Side-chain swaps in a minibinder against a Pseudomonas acetyltransferase

This site on a Pseudomonas acetyltransferase asks a binder to satisfy charged and nonpolar groups together. Arginines and acidic residues lie among aromatic rings and exposed backbone, so covering the surface risks burying a polar group without a partner.

Target sequence: MTTPARWQPADDAEGLPFARALTRRTMTPYYTRYELLWRDEDYDAGWSWRENYLLMGPDGPLGYISLTQDPRALYIREFHLIDTARRQGQGTAALKEAFELAARRGLSAVRLTVFKANPAQRLYERQGFAVVGEDGCFWRMERNVETTVSGDRIGTRTAWRAG

Starting 77-residue minibinder: MEGKKYKIKEIIYDEEKKSYIVILEAEDGEIVAVELPEDAWVSGPVMLAPVKDGYALLIYENYSGIKRYKVYKVKLE

Backbone model:
Amino acid sequence: MTTPARWQPADDAEGLPFARALTRRTMTPYYTRYELLWRDEDYDAGWSWRENYLLMGPDGPLGYISLTQDPRALYIREFHLIDTARRQGQGTAALKEAFELAARRGLSAVRLTVFKANPAQRLYERQGFAVVGEDGCFWRMERNVETTVSGDRIGTRTAWRAG
Amino acid sequence: MEGKKYKIKEIIYDEEKKSYIVILEAEDGEIVAVELPEDAWVSGPVMLAPVKDGYALLIYENYSGIKRYKVYKVKLE
Repeated sequence: MTTPARWQPADDAEGLPFARALTRRTMTPYYTRYELLWRDEDYDAGWSWRENYLLMGPDGPLGYISLTQDPRALYIREFHLIDTARRQGQGTAALKEAFELAARRGLSAVRLTVFKANPAQRLYERQGFAVVGEDGCFWRMERNVETTVSGDRIGTRTAWRAG
Repeated sequence: MEGKKYKIKEIIYDEEKKSYIVILEAEDGEIVAVELPEDAWVSGPVMLAPVKDGYALLIYENYSGIKRYKVYKVKLE
């Protein structure tokens, strides 16, 4: 039994290079399949607007997760594990932590985008995600979460502010 | 036609209208607001480009190093 990775805020000095390299390596087969081009500047532009966390094991980072949110949902923008961390429950554990985080923030859903060819779709379906739309070569997937916060005190509006 | 880049400053969901109001800030400090349907998945950065009878809002879709945009026709407040 492996211990779930600890979420550690990722910095730009060491976290970004690790996450960029892991993501490029992991996603290259899909780029080749769909005739897409990887660009570091496009990756880095996304990174700067996200909540980025290293998924830390006892001997170093096992992966990372990047999040955004709006007033209703938590979005998993990137989620990747190193090869040796796969097959050991770390993906499931990180997803469960994301569900708990969404609930603590009063969000009612977790959302993600996945390549249609990516077998990770089956993992997401087993974790309660359903396809709710598509965008070219991608599925849009969503899992509802039970919110434990009913603290929307501002009439018909809820807000998220970049901070 | 060229677009202007903005970061997302605030996202407001209005349950009565079933829509988002998204507050955008440009590097030069300009603040604008746009309305989006409730099925929009909003993420920054974004661009606004003038088009006939309004603006095109290009929302950067996040997938790993890919420059992709979802486009909405919007009006500024």

All structures were computed, and each effect reflects a model's assessment of the interface rather than a measurement. Each mutant was made from, and compared with, the best design so far, called the baseline. Swaps always refer to binder residues.

Mutant 1. The predicted effect of K7R with E38D on binding was neutral. Arginine lay against target W49 as lysine had. The shorter D38 kept a backbone hydrogen bond to target R72 but lost the salt bridge, which therefore seemed dispensable.

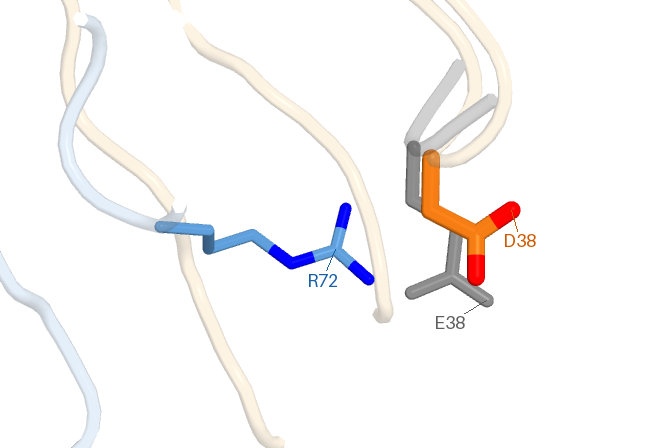
E38D near target R72, with the old side chain gray, the new one orange and target residues blue. The close-ups each come from a single predicted structure, whose polar contacts are dashed; the text follows the consensus of the predictions, so the two can differ.

Mutant 2. The K7R and E10Q variant was predicted to bind about as well as the baseline. Uncharged Q10 still rested against target R161 without the salt bridge, and R7 again met target W49. This charge pair also appeared to contribute little.

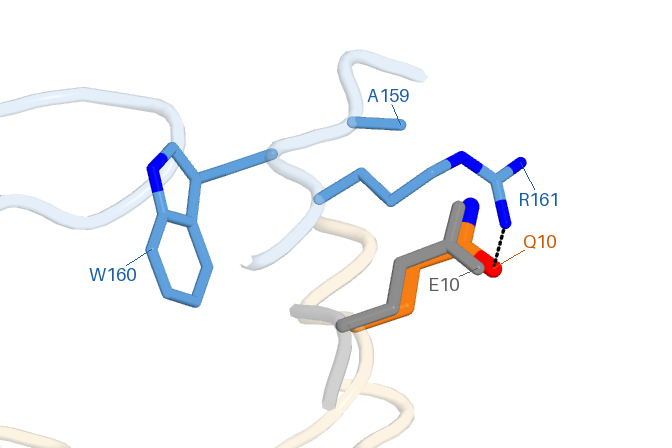
E10Q with target A159, W160 and R161.

Mutant 3. Y20R with E61D was predicted to impair binding severely. Binder Y20 had hydrogen-bonded to target D70 and R72, whereas arginine found no lasting partner. D61 lost the salt bridge to target R140. The binder shifted, and its first strand lost backbone hydrogen bonds to target W160 and A162.

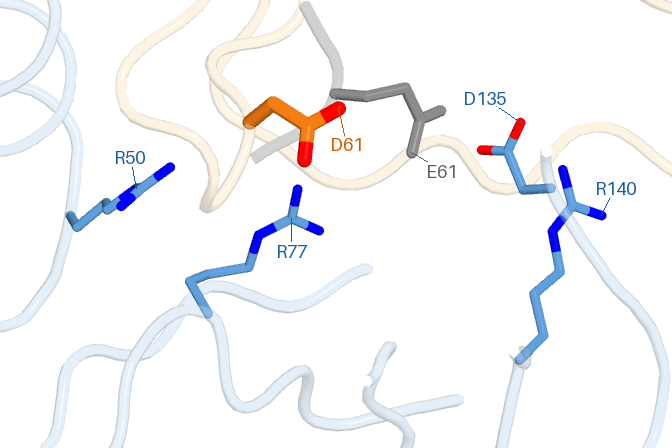
E61D with target R50, R77, D135 and R140.

Mutant 4. With E15K and E16F, the binder was a much weaker predicted hit than the baseline. Both glutamates had touched target T156, E15 also through a backbone hydrogen bond. Neither replacement held contact, and binder D14 lost its hydrogen bond to the same threonine, suggesting that the loop had loosened.

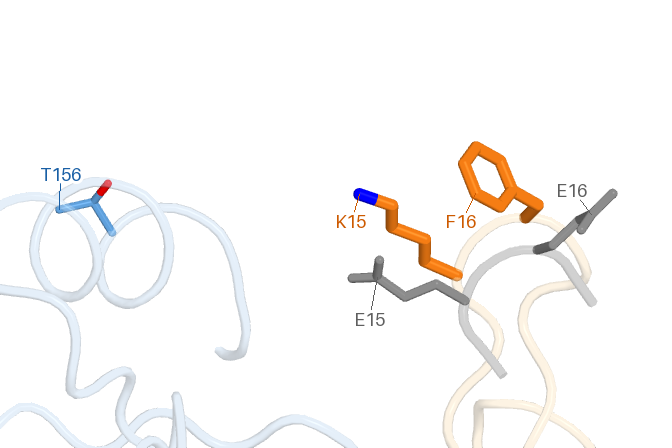
E15K and E16F near target T156.

Mutant 5. The effect of I12V with E61L on modelled binding was neutral. Valine preserved the contact with target R157. L61 gave up the salt bridge to target R140 but also removed a negative charge near target D135, changes that may have offset each other.

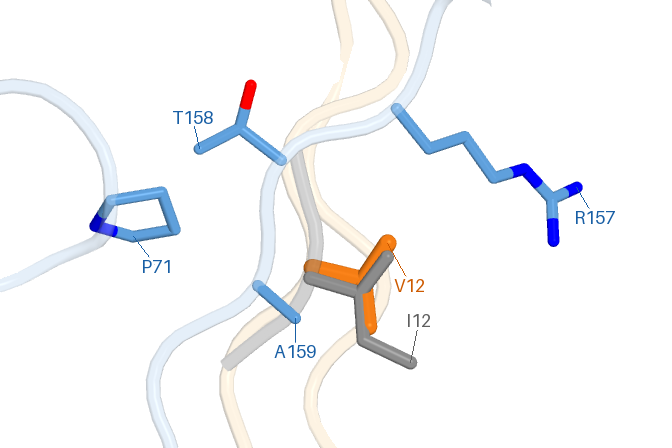
I12V with target P71, R157, T158 and A159.

Mutant 6. The I11S and I12D variant was a weaker predicted binder than the baseline. Binder I11 had covered target D70, P71 and W160 and bonded to the W160 backbone; serine retained only P71. D12 scarcely reached target R157 despite their opposite charges. This strand seemed to need nonpolar side chains.

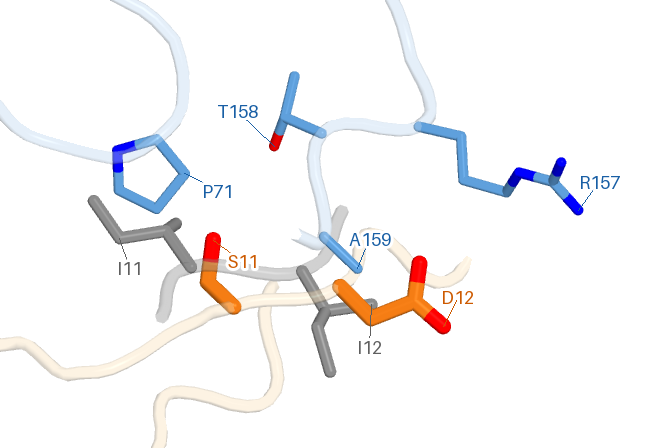
I11S and I12D with target P71, R157, T158 and A159, the old binder overlaid on the new pose.

Mutant 7. S43D with S64N probably made no difference to predicted binding. Binder S43 had only grazed the target, while aspartate met W49 and R77 and formed a salt bridge with R50. N64 kept backbone hydrogen bonds to target Y31 and E78 but moved its side-chain bond from E78 to H80. The added contacts brought no net gain.

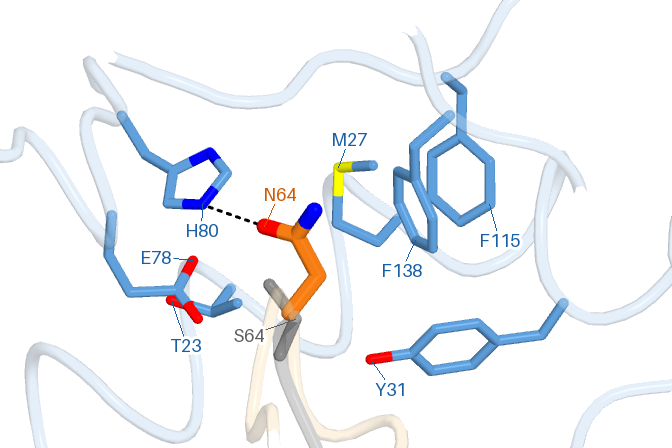
S64N with target M27, Y31, E78 and H80.

Mutant 8. Carrying V22P and N62Q, the binder was a far weaker hit in the model. Position 22 made no lasting target contact, and Q62, like asparagine, was marginal. Proline lacks a backbone NH and may have distorted the second strand, which could explain why binder K9 and E10 lost target A162 and R161.

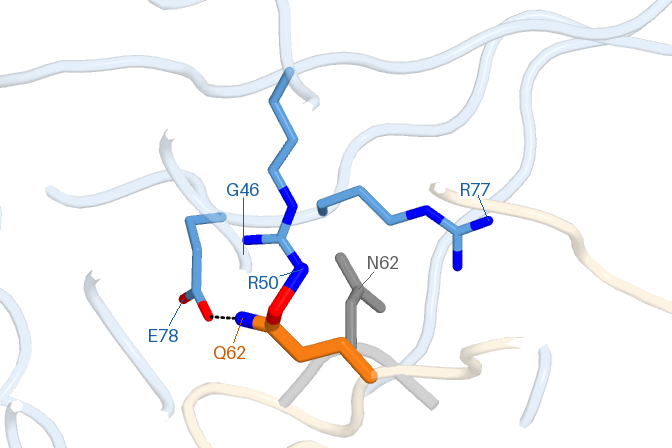
N62Q with target G46, R50, R77 and E78.

Mutant 9. The predicted effect of N62F with R68Y on binding was favorable. Where asparagine had hardly reached target R50, F62 lay against target D42, A45 and G46 and made a backbone hydrogen bond to R50. Y68 traded the salt bridge with target D135 for close contact and stayed against target F138. The rings plausibly covered these surfaces better, although their shares were not separated. Both swaps entered the baseline.

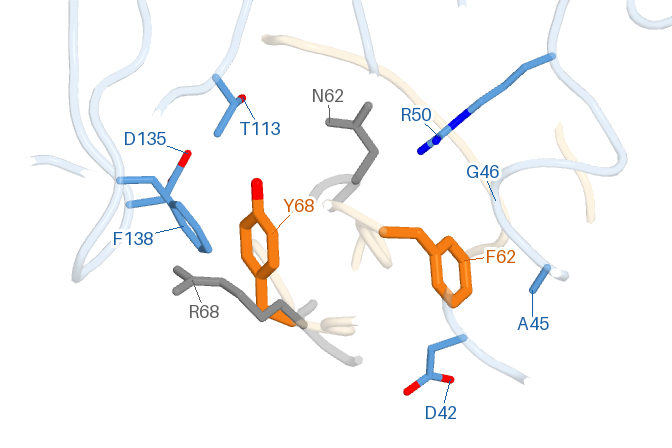
N62F and R68Y with target D42, A45, G46, R50, D135 and F138.

Mutant 10. The S43D and S64G variant was indistinguishable from the new baseline in predicted binding. D43 again paired with target R50. Glycine kept the backbone bonds to target Y31 and E78 but lost serine's contact with M27 and its side-chain bond to E78, so a gain and a loss may have cancelled.

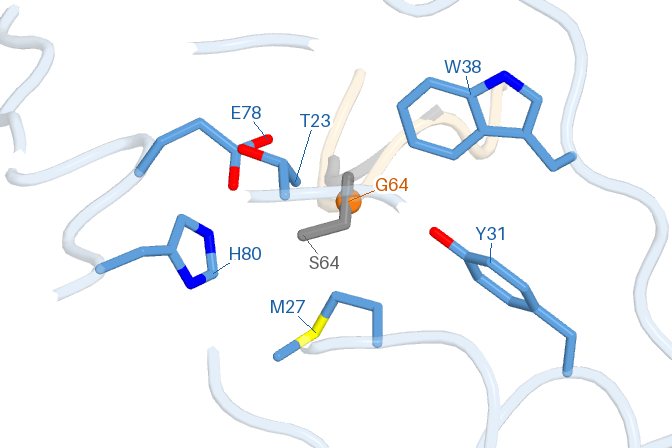
S64G with target M27, Y31, W38 and E78.

Mutant 11. S64I with I66W was expected to impair binding. I64 left target M27, Y31 and E78 for D135 and F138, abandoning serine's hydrogen bonds. W66 lost isoleucine's hold on target Y31 and L36. The larger pair apparently did not fit the original position.

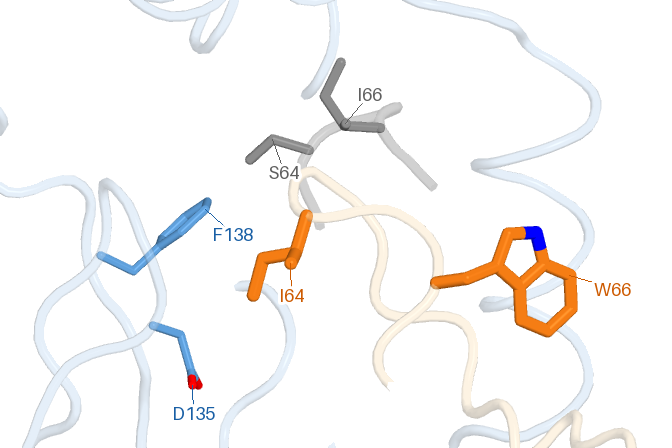
S64I and I66W with target D135 and F138, the old binder overlaid on the new pose.

Mutant 12. With E15K and K67T, the binder was a weaker predicted hit. T67 gained a hydrogen bond to target D42, which lysine had simply touched, but K15 lost the backbone bond to target T156. That loss echoed mutant 4; a positive charge may be unwelcome near target R157.

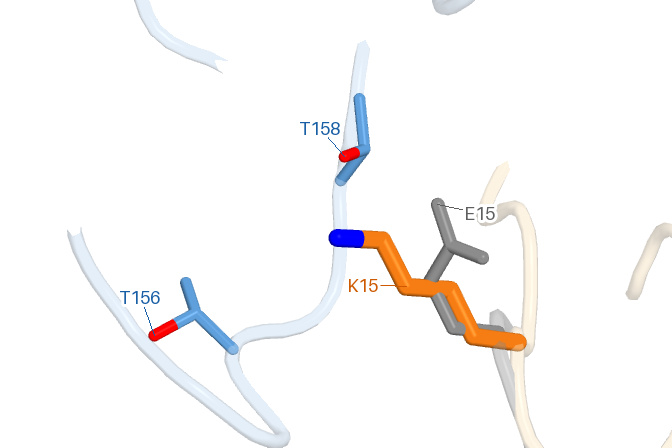
E15K with target T156 and T158.

Mutant 13. The computed effect of Y63T with S64L on binding was detrimental. Binder Y63 had spanned target M27, E78, T113, F115 and F138 and bonded to the T113 backbone; threonine reached only T113 and F138. L64 added nonpolar contacts but lost the side-chain bond to target E78, and binder G65 lost its backbone bond to target R39.

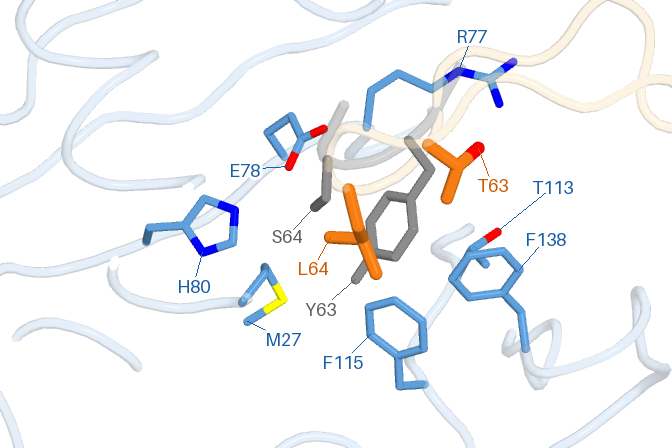
Y63T and S64L with target M27, E78, T113, F115 and F138.

Mutant 14. The E16D and Y63H variant matched the baseline in predicted binding. D16 added a hydrogen bond to target T156. H63 covered less than tyrosine but hydrogen-bonded to target T113 and touched F138. A smaller polar ring thus seemed acceptable, unless D16 masked a cost.

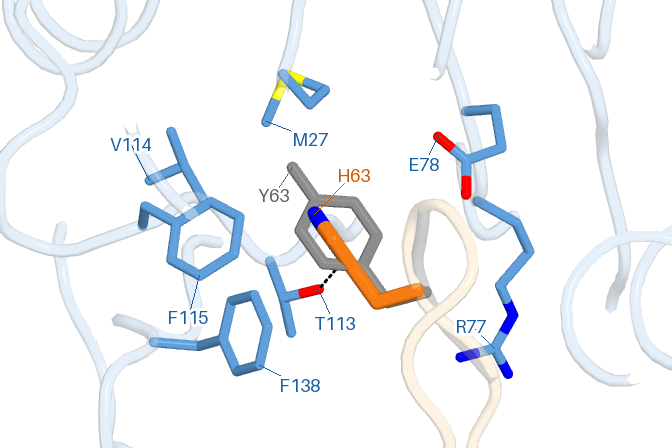
Y63H with target M27, E78, T113, F115 and F138.

Mutant 15. S64R with G65S probably impaired binding, according to the model. R64 kept a backbone bond to target E78 but formed no salt bridge with it. S65 reached target Y31 and W38 while losing glycine's backbone bond to R39. Binder Y63 also left target M27 and E78, suggesting that the added bulk disturbed the turn.

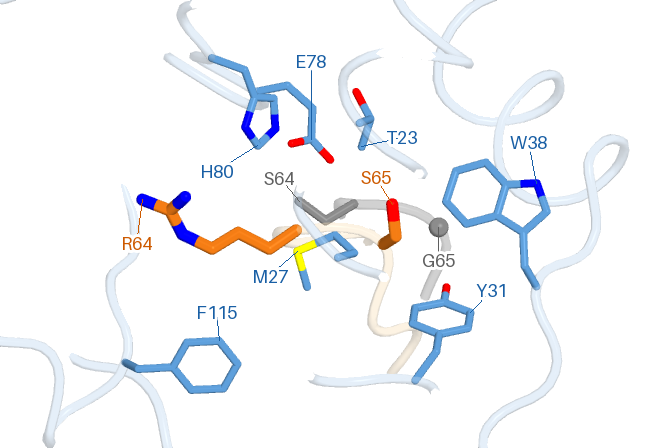
S64R and G65S with target M27, Y31, W38 and E78.

Mutant 16. With F62N and S64G, the binder was a weaker hit by prediction. N62 hydrogen-bonded to the target D42 backbone but lost the ring's contacts with D42 and A45. G64 retained only its backbone bond to target E78. Since S64G had been tolerated alongside S43D, the result was consistent with a contribution from F62, without isolating it.

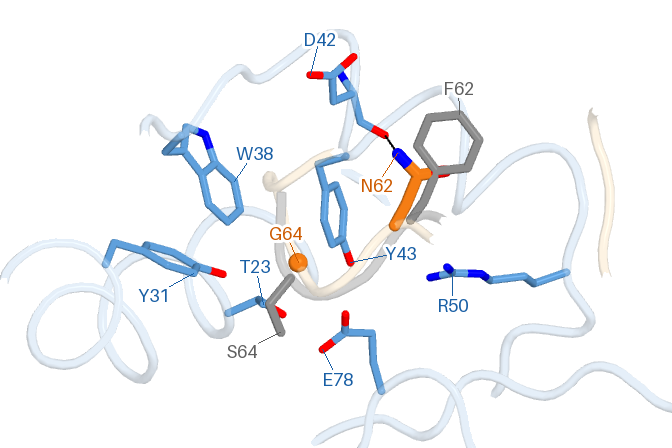
F62N and S64G with target Y31, D42, R50 and E78.

Mutant 17. The effect of S43D with Y68R on predicted binding was detrimental. D43 formed salt bridges with target R50 and R77, and R68 regained one with target D135. However, binder E61 lost its pairing with target R77, and binder Y63 left target E78. S43D had been tolerated before, so removing the tyrosine was the likelier cause.

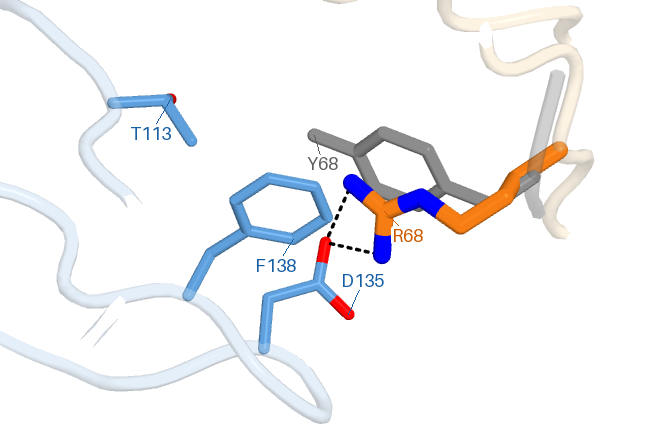
Y68R with target T113, D135 and F138.

Mutant 18. The I8V and S43D variant was a stronger predicted binder than the baseline. Position 8 remained at the fringe of target W160 and A162. D43 replaced serine's glancing contacts with hydrogen bonds to target W49 and salt bridges to R50 and R77, while binder V42 gained a backbone bond to R77. Aspartate plausibly suited this basic patch, its benefit perhaps hidden earlier by accompanying swaps, but I8V could not be excluded. Both were kept.

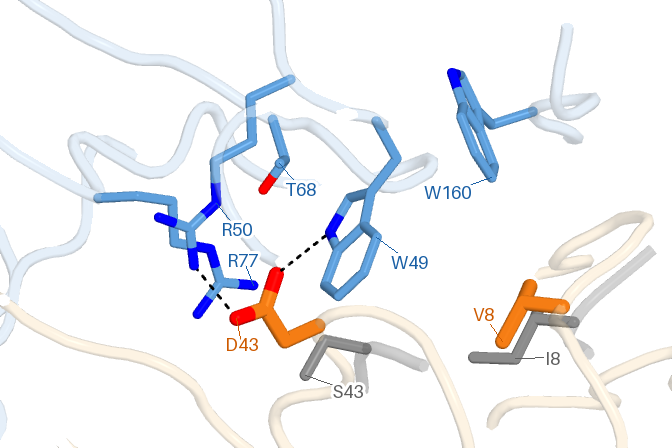
I8V and S43D with target W49, R50, T68, R77 and W160.

Mutant 18 was the best design, carrying I8V, S43D, N62F and R68Y. Its predicted binding far exceeded that of the start, and its interface was modelled with confidence.

Final sequence: MEGKKYKVKEIIYDEEKKSYIVILEAEDGEIVAVELPEDAWVDGPVMLAPVKDGYALLIYEFYSGIKYYKVYKVKLE

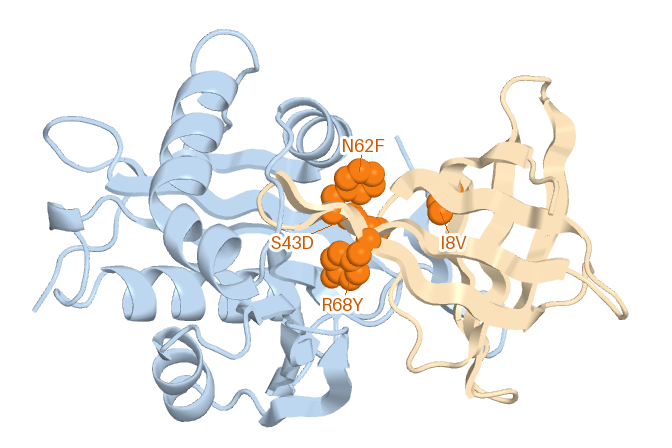
The final complex, with the target pale blue, the binder pale orange and side chains differing from the start as orange spheres.

Overall, the predictions favored a first binder strand and adjoining loop bonded to the target backbone from T156 to A162, with nonpolar residues at 11 and 12, glutamate at 15 and tyrosine nearby at 20. They favored aspartate at 43 against target W49, R50 and R77, phenylalanine at 62 on the target helix around A45, and rings at 63 and 68 near target F138. At target Y31, E78 and R39, the preferred binder turn had a small residue at 64, glycine at 65 and isoleucine at 66. Salt bridges from positions 10, 38 and 61 appeared expendable. Although tested only in pairs, the changes to avoid were bulk in that turn, polar residues at 11 and 12, lysine at 15, arginine at 20 and proline within the second strand.